# Side-chain replacements in a minibinder against DsrE

The target is the sulfur reduction protein DsrE from Pseudomonadota.

Target sequence: MSKALIILHAGPDEENPRADTAVRLAGAMLADNKDVRLFLAGQGVLILKDWDKTRDNVRNLLSELLELGLEVQCCGSSLKAQAIETLPAGVNRSSMKGLSSWISMADEVVCF

Starting binder sequence: MSLEEYERRLIQAIEEKKYAEFRAIQRDLAEKNDIDEVIRVLTRVIEKVSNEKGKRIAQIFLDHYQEKKYQ

Co-folded model of the target and the binder:
């Protein structure tokens, strides 16, 4: 089974929907029977901020993809920089070492 | 497995909130049946389940196969 890695650096933004595109791409890849991993770094971790209080399309979709087997990791230093202390179920704290490992394992890498 | 059996198992997976199992069953359906049959089964599954999250999850796959059929 092909392994895809999506790296998201862009935060959620109504004018620049890169986060929305990244999550929608993850969904399409899962439907295409790929193993899909999403790594959140930089402002990308903002998708996790106020997770249980946010009701937008991209976060709802991400929640559904986690239940479908999307593996999600996020950079610990980015979480600290954005003061994000609580992670949704299924999202794991990681590091640049973790990202490097995921890159080495991937057949396809896409950055947003 | 018959198309009716796929439909029953897909509905059951949604009702039991076993969404990874749903994905596996729909993959098997798609590997063994033509795309029009897959679309019809997923459409009926969406019509019959009452779980809104389950409908959205099934819609992810229906959208995928409808797009794929166009190509």
């Amino acid at each position: 089974m092909s392994k895809a890695l999506i790296i998201l650096h862009a935060g959620p933004d109504e004018e620049n929907p890169r986060a929305d595109t990244a999550v929608r791409l993850a969904g399409a890849m899962l439907a295409d029977n790929k193993d899909v991993r999403l790594f959140l770094a930089g402002q990308g971790v903002l998708i996790l901020k106020d997770w249980d209080k946010t009701r937008d399309n991209v976060r709802n979709l991400l929640s559904e993809l986690l239940e479908l087997g999307l593996e999600v990791q996020c950079c610990g230093s980015s979480l600290k920089a954005q003061a994000i202390e609580t992670l949704p179920a299924g999202v794991n704290r990681s590091s640049m070492k973790g990202l490097s490992s995921w890159i080495s394992m991937a057949d396809e890498v896409v950055c947003f | 497995m018959s198309l009716e059996e796929y439909e029953r198992r897909l509905i059951q997976a949604i009702e039991e909130k076993k969404y990874a199992e749903f994905r596996a069953i729909q993959r098997d359906l798609a590997e063994k049946n033509d795309i029009d049959e897959v679309i019809r089964v997923l459409t009926r599954v969406i019509e019959k389940v009452s779980n809104e999250k389950g409908k959205r999850i099934a819609q992810i796959f229906l959208d995928h196969y409808q797009e794929k059929k166009y190509q």

All structures here are predicted, and each binding outcome is computed from their interfaces rather than measured.

## Trial 1

With the starting binder as the baseline, what does Q12E in its first helix do?

Result: The replacement is predicted to be neutral. Neither glutamine nor glutamate keeps contact with the target, so the added charge apparently has no partner there. Binder R27 gains a hydrogen bond to target N33, but the baseline stays unchanged.

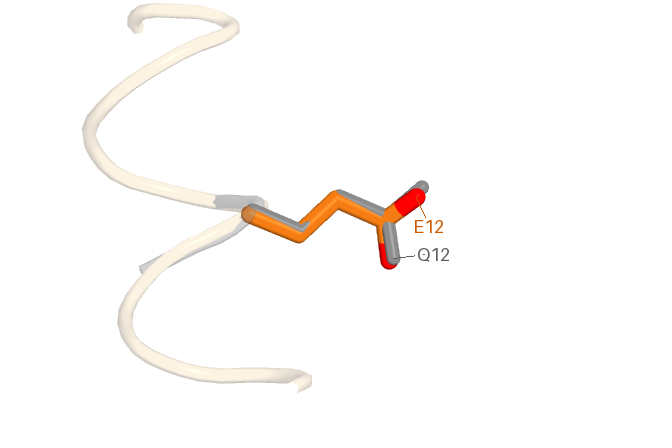
Q12E, with the old side chain gray and the new one orange; target residues, blue in these close-ups, are too distant to appear here. The close-ups each come from a single predicted structure, whose polar contacts are dashed; only those that persist from model to model count as bonds in the text.

## Trial 2

Does V49T, in a binder loop, change predicted binding?

Result: Predicted binding stays about the same. Threonine adds a hydroxyl while keeping valine's branched shape, but neither residue engages the target steadily. The baseline keeps V49.

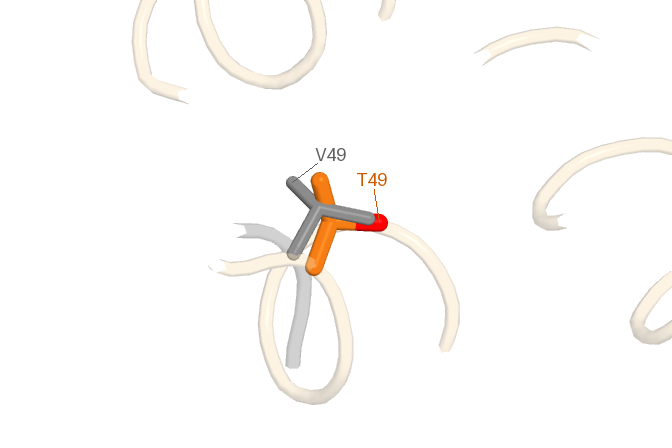
V49T, with no target residue near enough to draw.

## Trial 3

What follows from combining R23A in binder helix 2 with H64Y in helix 4?

Result: Predicted affinity falls sharply. In the baseline, binder R23 hydrogen-bonds to the backbone of target L30 and K34 and rests against L30, while binder H64 lies against target A31 and D32. The variant cannot be placed reliably on the target. Alanine cannot supply arginine's hydrogen bonds, a plausible cause, but tyrosine may also contribute. Both replacements are dropped.

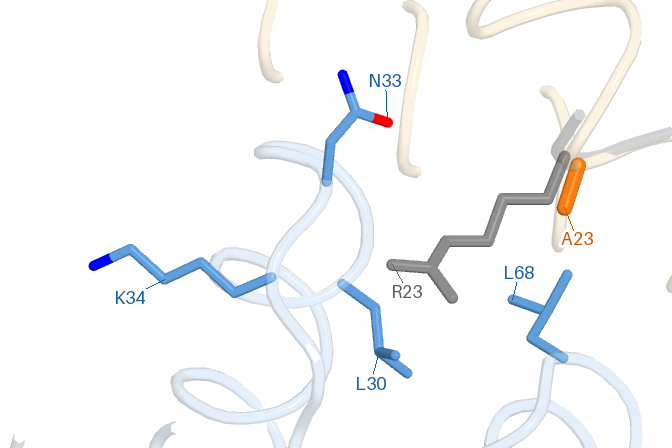
R23A, with the variant laid onto the earlier design's pose beside target L30, N33, K34 and L68.

## Trial 4

How does the binder respond to R27N in helix 2?

Result: This replacement is predicted to be tolerated, with no clear gain. Binder R27 leans on target N33; asparagine preserves that contact and adds a hydrogen bond to it. A long, positive side chain therefore seems unnecessary here, though the baseline retains R27.

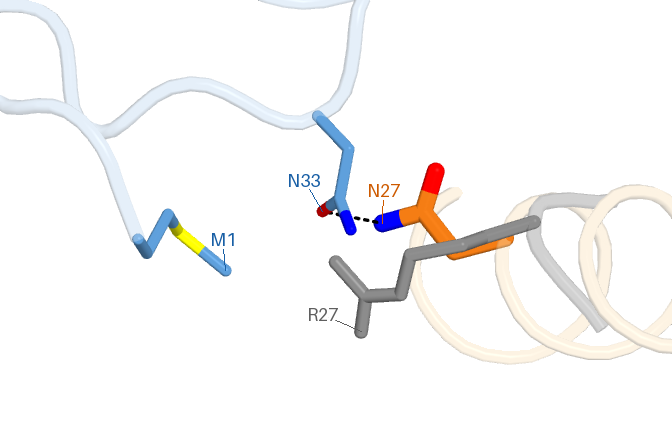
R27N beside target M1 and N33.

## Trial 5

What is the effect of adding a hydroxyl to binder helix 2 through A30S?

Result: Predicted binding is stronger. Alanine makes no lasting target contact, whereas serine hydrogen-bonds to target N33. The hydroxyl probably helps by giving that polar residue a partner with little added bulk. A30S joins the baseline.

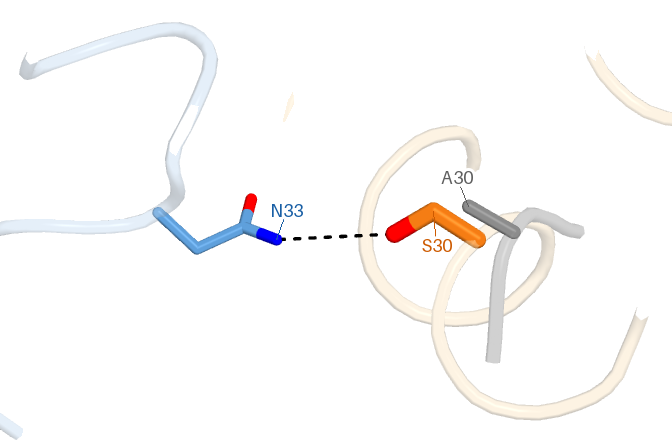
A30S next to target N33.

## Trial 6

Does removing a negative charge from binder helix 1 with E4A matter?

Result: Predicted affinity is essentially unchanged. Neither side chain has a persistent target contact, which likely explains the indifference. E4 stays in the baseline.

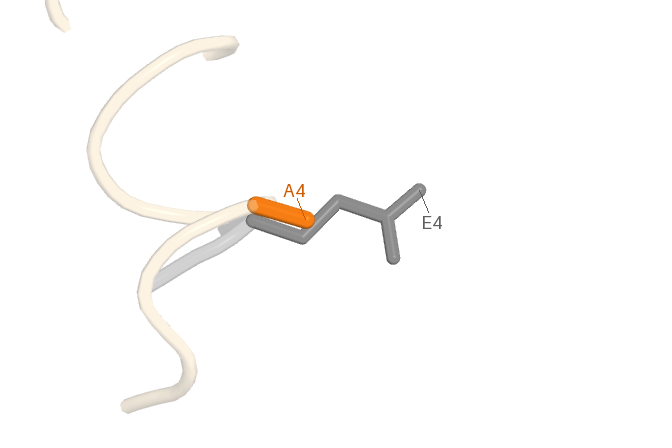
E4A, with no target residue within drawing range.

## Trial 7

What happens when R56H shortens a side chain in binder helix 4?

Result: The change is predicted to be neutral. Binder R56 lies against target E64 and forms a salt bridge with it. Histidine keeps the packing and offers a hydrogen bond instead, suggesting that either polar interaction suits this carboxylate. The baseline keeps R56.

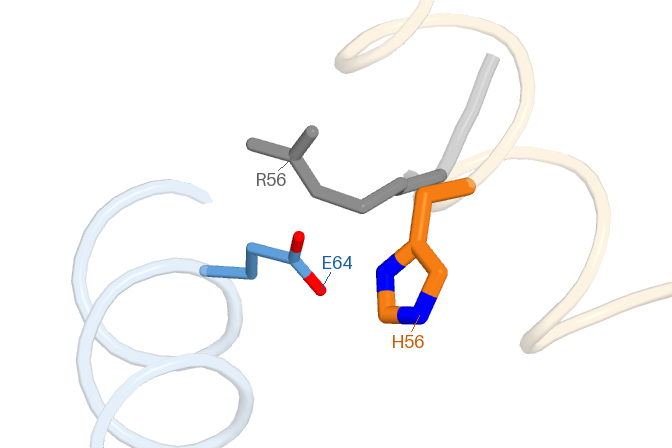
R56H alongside target E64.

## Trial 8

How does I60A, in binder helix 4, fare?

Result: It is predicted to be severely damaging. Binder I60 nestles against target L61, and with alanine no dependable binding arrangement emerges. A methyl group is probably too short to maintain this hydrophobic contact. I60 is retained.

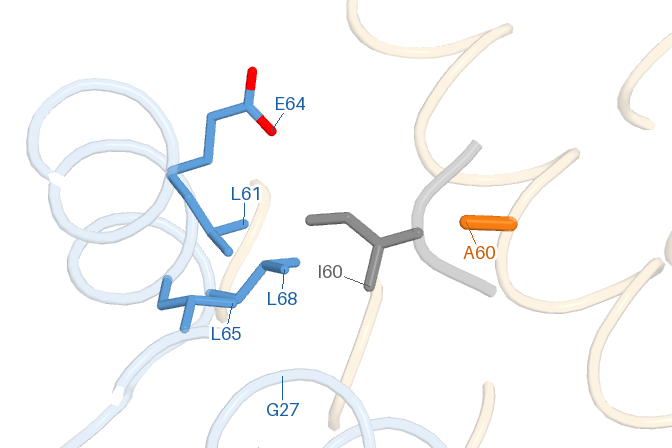
I60A facing target G27, L61, E64, L65 and L68.

## Trial 9

What about an aromatic residue at the same binder position, I60Y?

Result: Predicted binding is weaker. Tyrosine still touches target L61, reaches target G27, and hydrogen-bonds to the backbone of G27 and A28. Binder R27 also gains a salt bridge to target D35. These added contacts do not explain the loss; perhaps the bulky, polar-tipped ring fits less comfortably than isoleucine. The baseline stands.

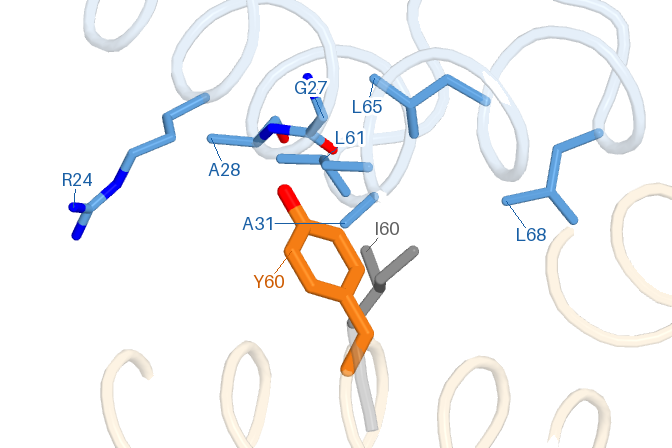
I60Y among target residues including G27, A28 and L61.

## Trial 10

What does the charge reversal R23E do in binder helix 2?

Result: It is predicted to diminish binding greatly. Arginine hydrogen-bonds to the backbone of target L30 and K34, while the glutamate variant has no trustworthy placement. Backbone carbonyls need hydrogen-bond donors, so a shorter, negatively charged acceptor is probably a poor substitute. R23 remains.

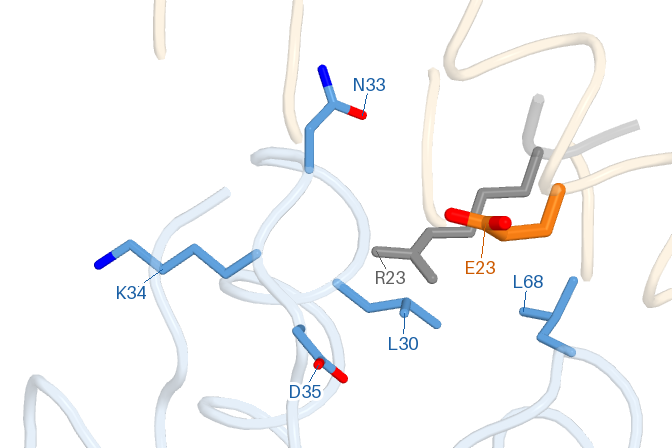
R23E near target L30, N33, K34, D35 and L68.

## Trial 11

How do Y19N in binder helix 2 and I57N in helix 4 act together?

Result: The pair is predicted to be strongly deleterious. In the baseline, binder Y19 rests on target E67, and binder I57 on target E64 and L68. With both asparagines, the binder's position becomes uncertain. Small polar side chains likely cover this target helix poorly, although neither replacement can be blamed alone. Neither is kept.

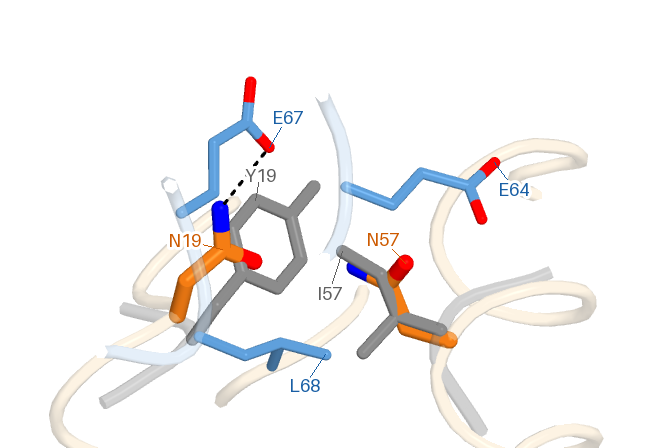
Y19N and I57N opposite target E64, E67 and L68.

## Trial 12

Does A20K, in binder helix 2, alter predicted affinity?

Result: Predicted affinity rises. Alanine only grazes target E67, whereas lysine reaches target G69 in the adjoining loop. No salt bridge appears, so length may matter more than charge. A20K enters the baseline alongside A30S.

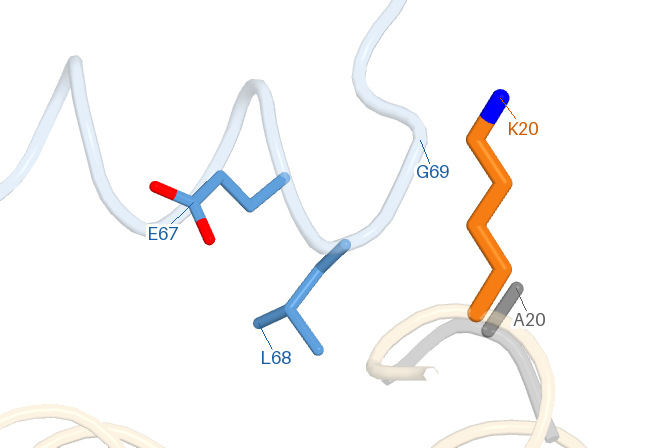
A20K beside target E67, L68 and G69.

## Trial 13

With K20 now in the binder, what does I60A do?

Result: Predicted binding weakens, though less drastically than in trial 8. Alanine loses the contact with target L61. Elsewhere, binder R23 settles against target L68, and binder R27 gains a hydrogen bond to the backbone of target N33 and a salt bridge to target D35. Binder K20 may help preserve the overall arrangement, but nothing appears to replace the hydrophobic contact. I60 stays.

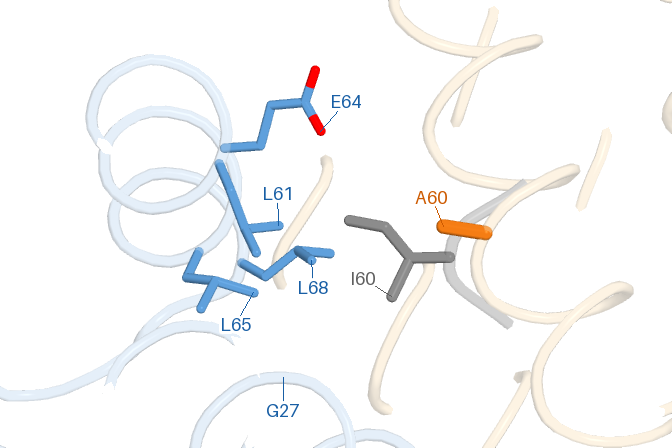
I60A with target G27, L61, E64, L65 and L68.

## Trial 14

What comes of pairing I57M and H64F, both in binder helix 4?

Result: Together they are predicted to boost binding. Methionine keeps isoleucine's contacts with target E64 and L68 and adds target E67. Phenylalanine keeps histidine's contacts with target A31 and D32 and adds target A28. Binder Y65 gains a hydrogen bond to the backbone of target A31, while binder K53 loses its packing against target E67 and binder K68 its salt bridge to target D32.

A flexible methionine and a nonpolar ring plausibly cover the target helices more fully, but their separate contributions are unknown. Both join the baseline.

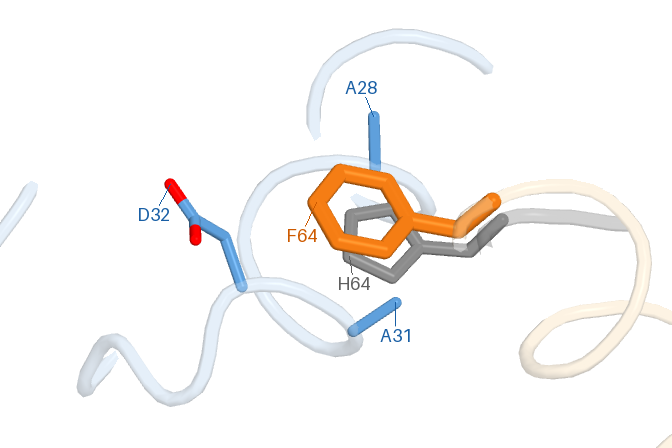
H64F against target A28, A31 and D32.

## Trial 15

How does the binder fare with R27H in helix 2 and F64Y in helix 4?

Result: Predicted affinity falls steeply. Binder R27 touches target M1 and N33, whereas histidine touches target D32 and N33. Tyrosine still lies on target A28 and A31, but hydrogen-bonds to D32 in place of packing against it. The hydrogen bonds from binder S30 to target N33 and from binder Y65 to target A31 disappear, although binder R23 gains one to the backbone of target L68.

The pair may disturb the polar network around target D32 and N33, with neither replacement isolated as the cause. Both are discarded.

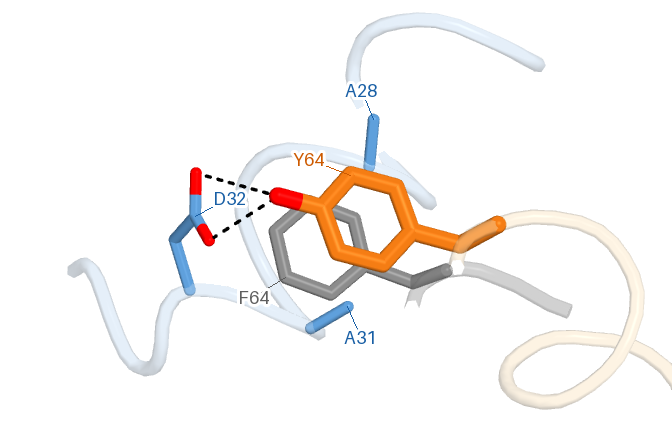
F64Y beside target A28, A31 and D32.

## Trial 16

What is the effect of L10Q in binder helix 1?

Result: The replacement is predicted to be beneficial. Neither leucine nor glutamine holds a target contact, so direct interactions do not explain the gain. Binder R23 shifts a hydrogen bond from the backbone of target L30 to that of target L68, and also packs against L68. An indirect adjustment of the binder's helices is possible. L10Q is kept.

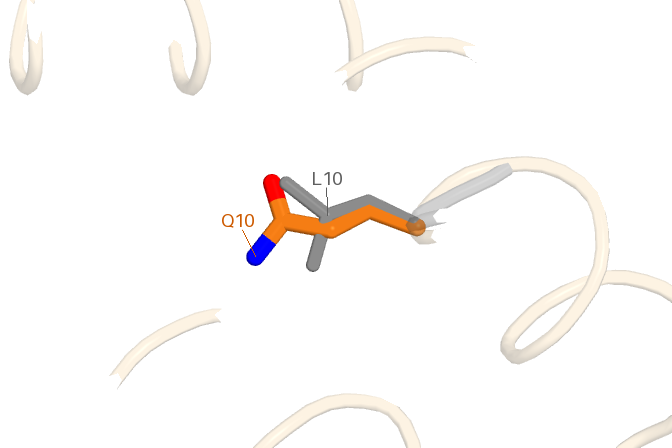
L10Q, with no target residue close enough to show.

## The resulting design

The best design carries L10Q, A20K, A30S, I57M and H64F. Its predicted binding is much stronger than the starting binder's, and its interface is modelled with confidence.

Final binder sequence: MSLEEYERRQIQAIEEKKYKEFRAIQRDLSEKNDIDEVIRVLTRVIEKVSNEKGKRMAQIFLDFYQEKKYQ

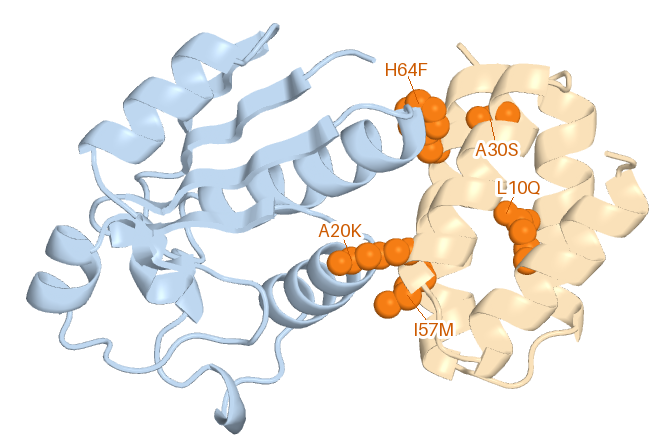
The final complex, with the target pale blue, the binder pale orange and side chains that differ from the start as orange spheres.

## What this target wants from a binder

On binder helix 4, the predictions favor substantial nonpolar side chains. I60 meets target L61 and is preferred over both alanine and tyrosine. Binder M57 and F64, favored as a pair, cover the surfaces around target L68 and A31, which the untested binder F61 also touches. Nearby, binder K53 and R56 form salt bridges with target E67 and E64, respectively, and histidine is tolerated at position 56.

On binder helix 2, the predictions favor hydrogen bonding and reach: arginine at 23 for the target backbone, serine at 30 for target N33, and lysine at 20 for target G69. Away from the interface, glutamine is favored at binder position 10 for unclear reasons, while the replacements at 4, 12 and 49 make little difference.

The predictions argue against glutamate at binder position 23 and against alanine or tyrosine at 60. They also disfavor Y19N with I57N, and both combinations containing tyrosine at 64, although that tyrosine is never tested alone.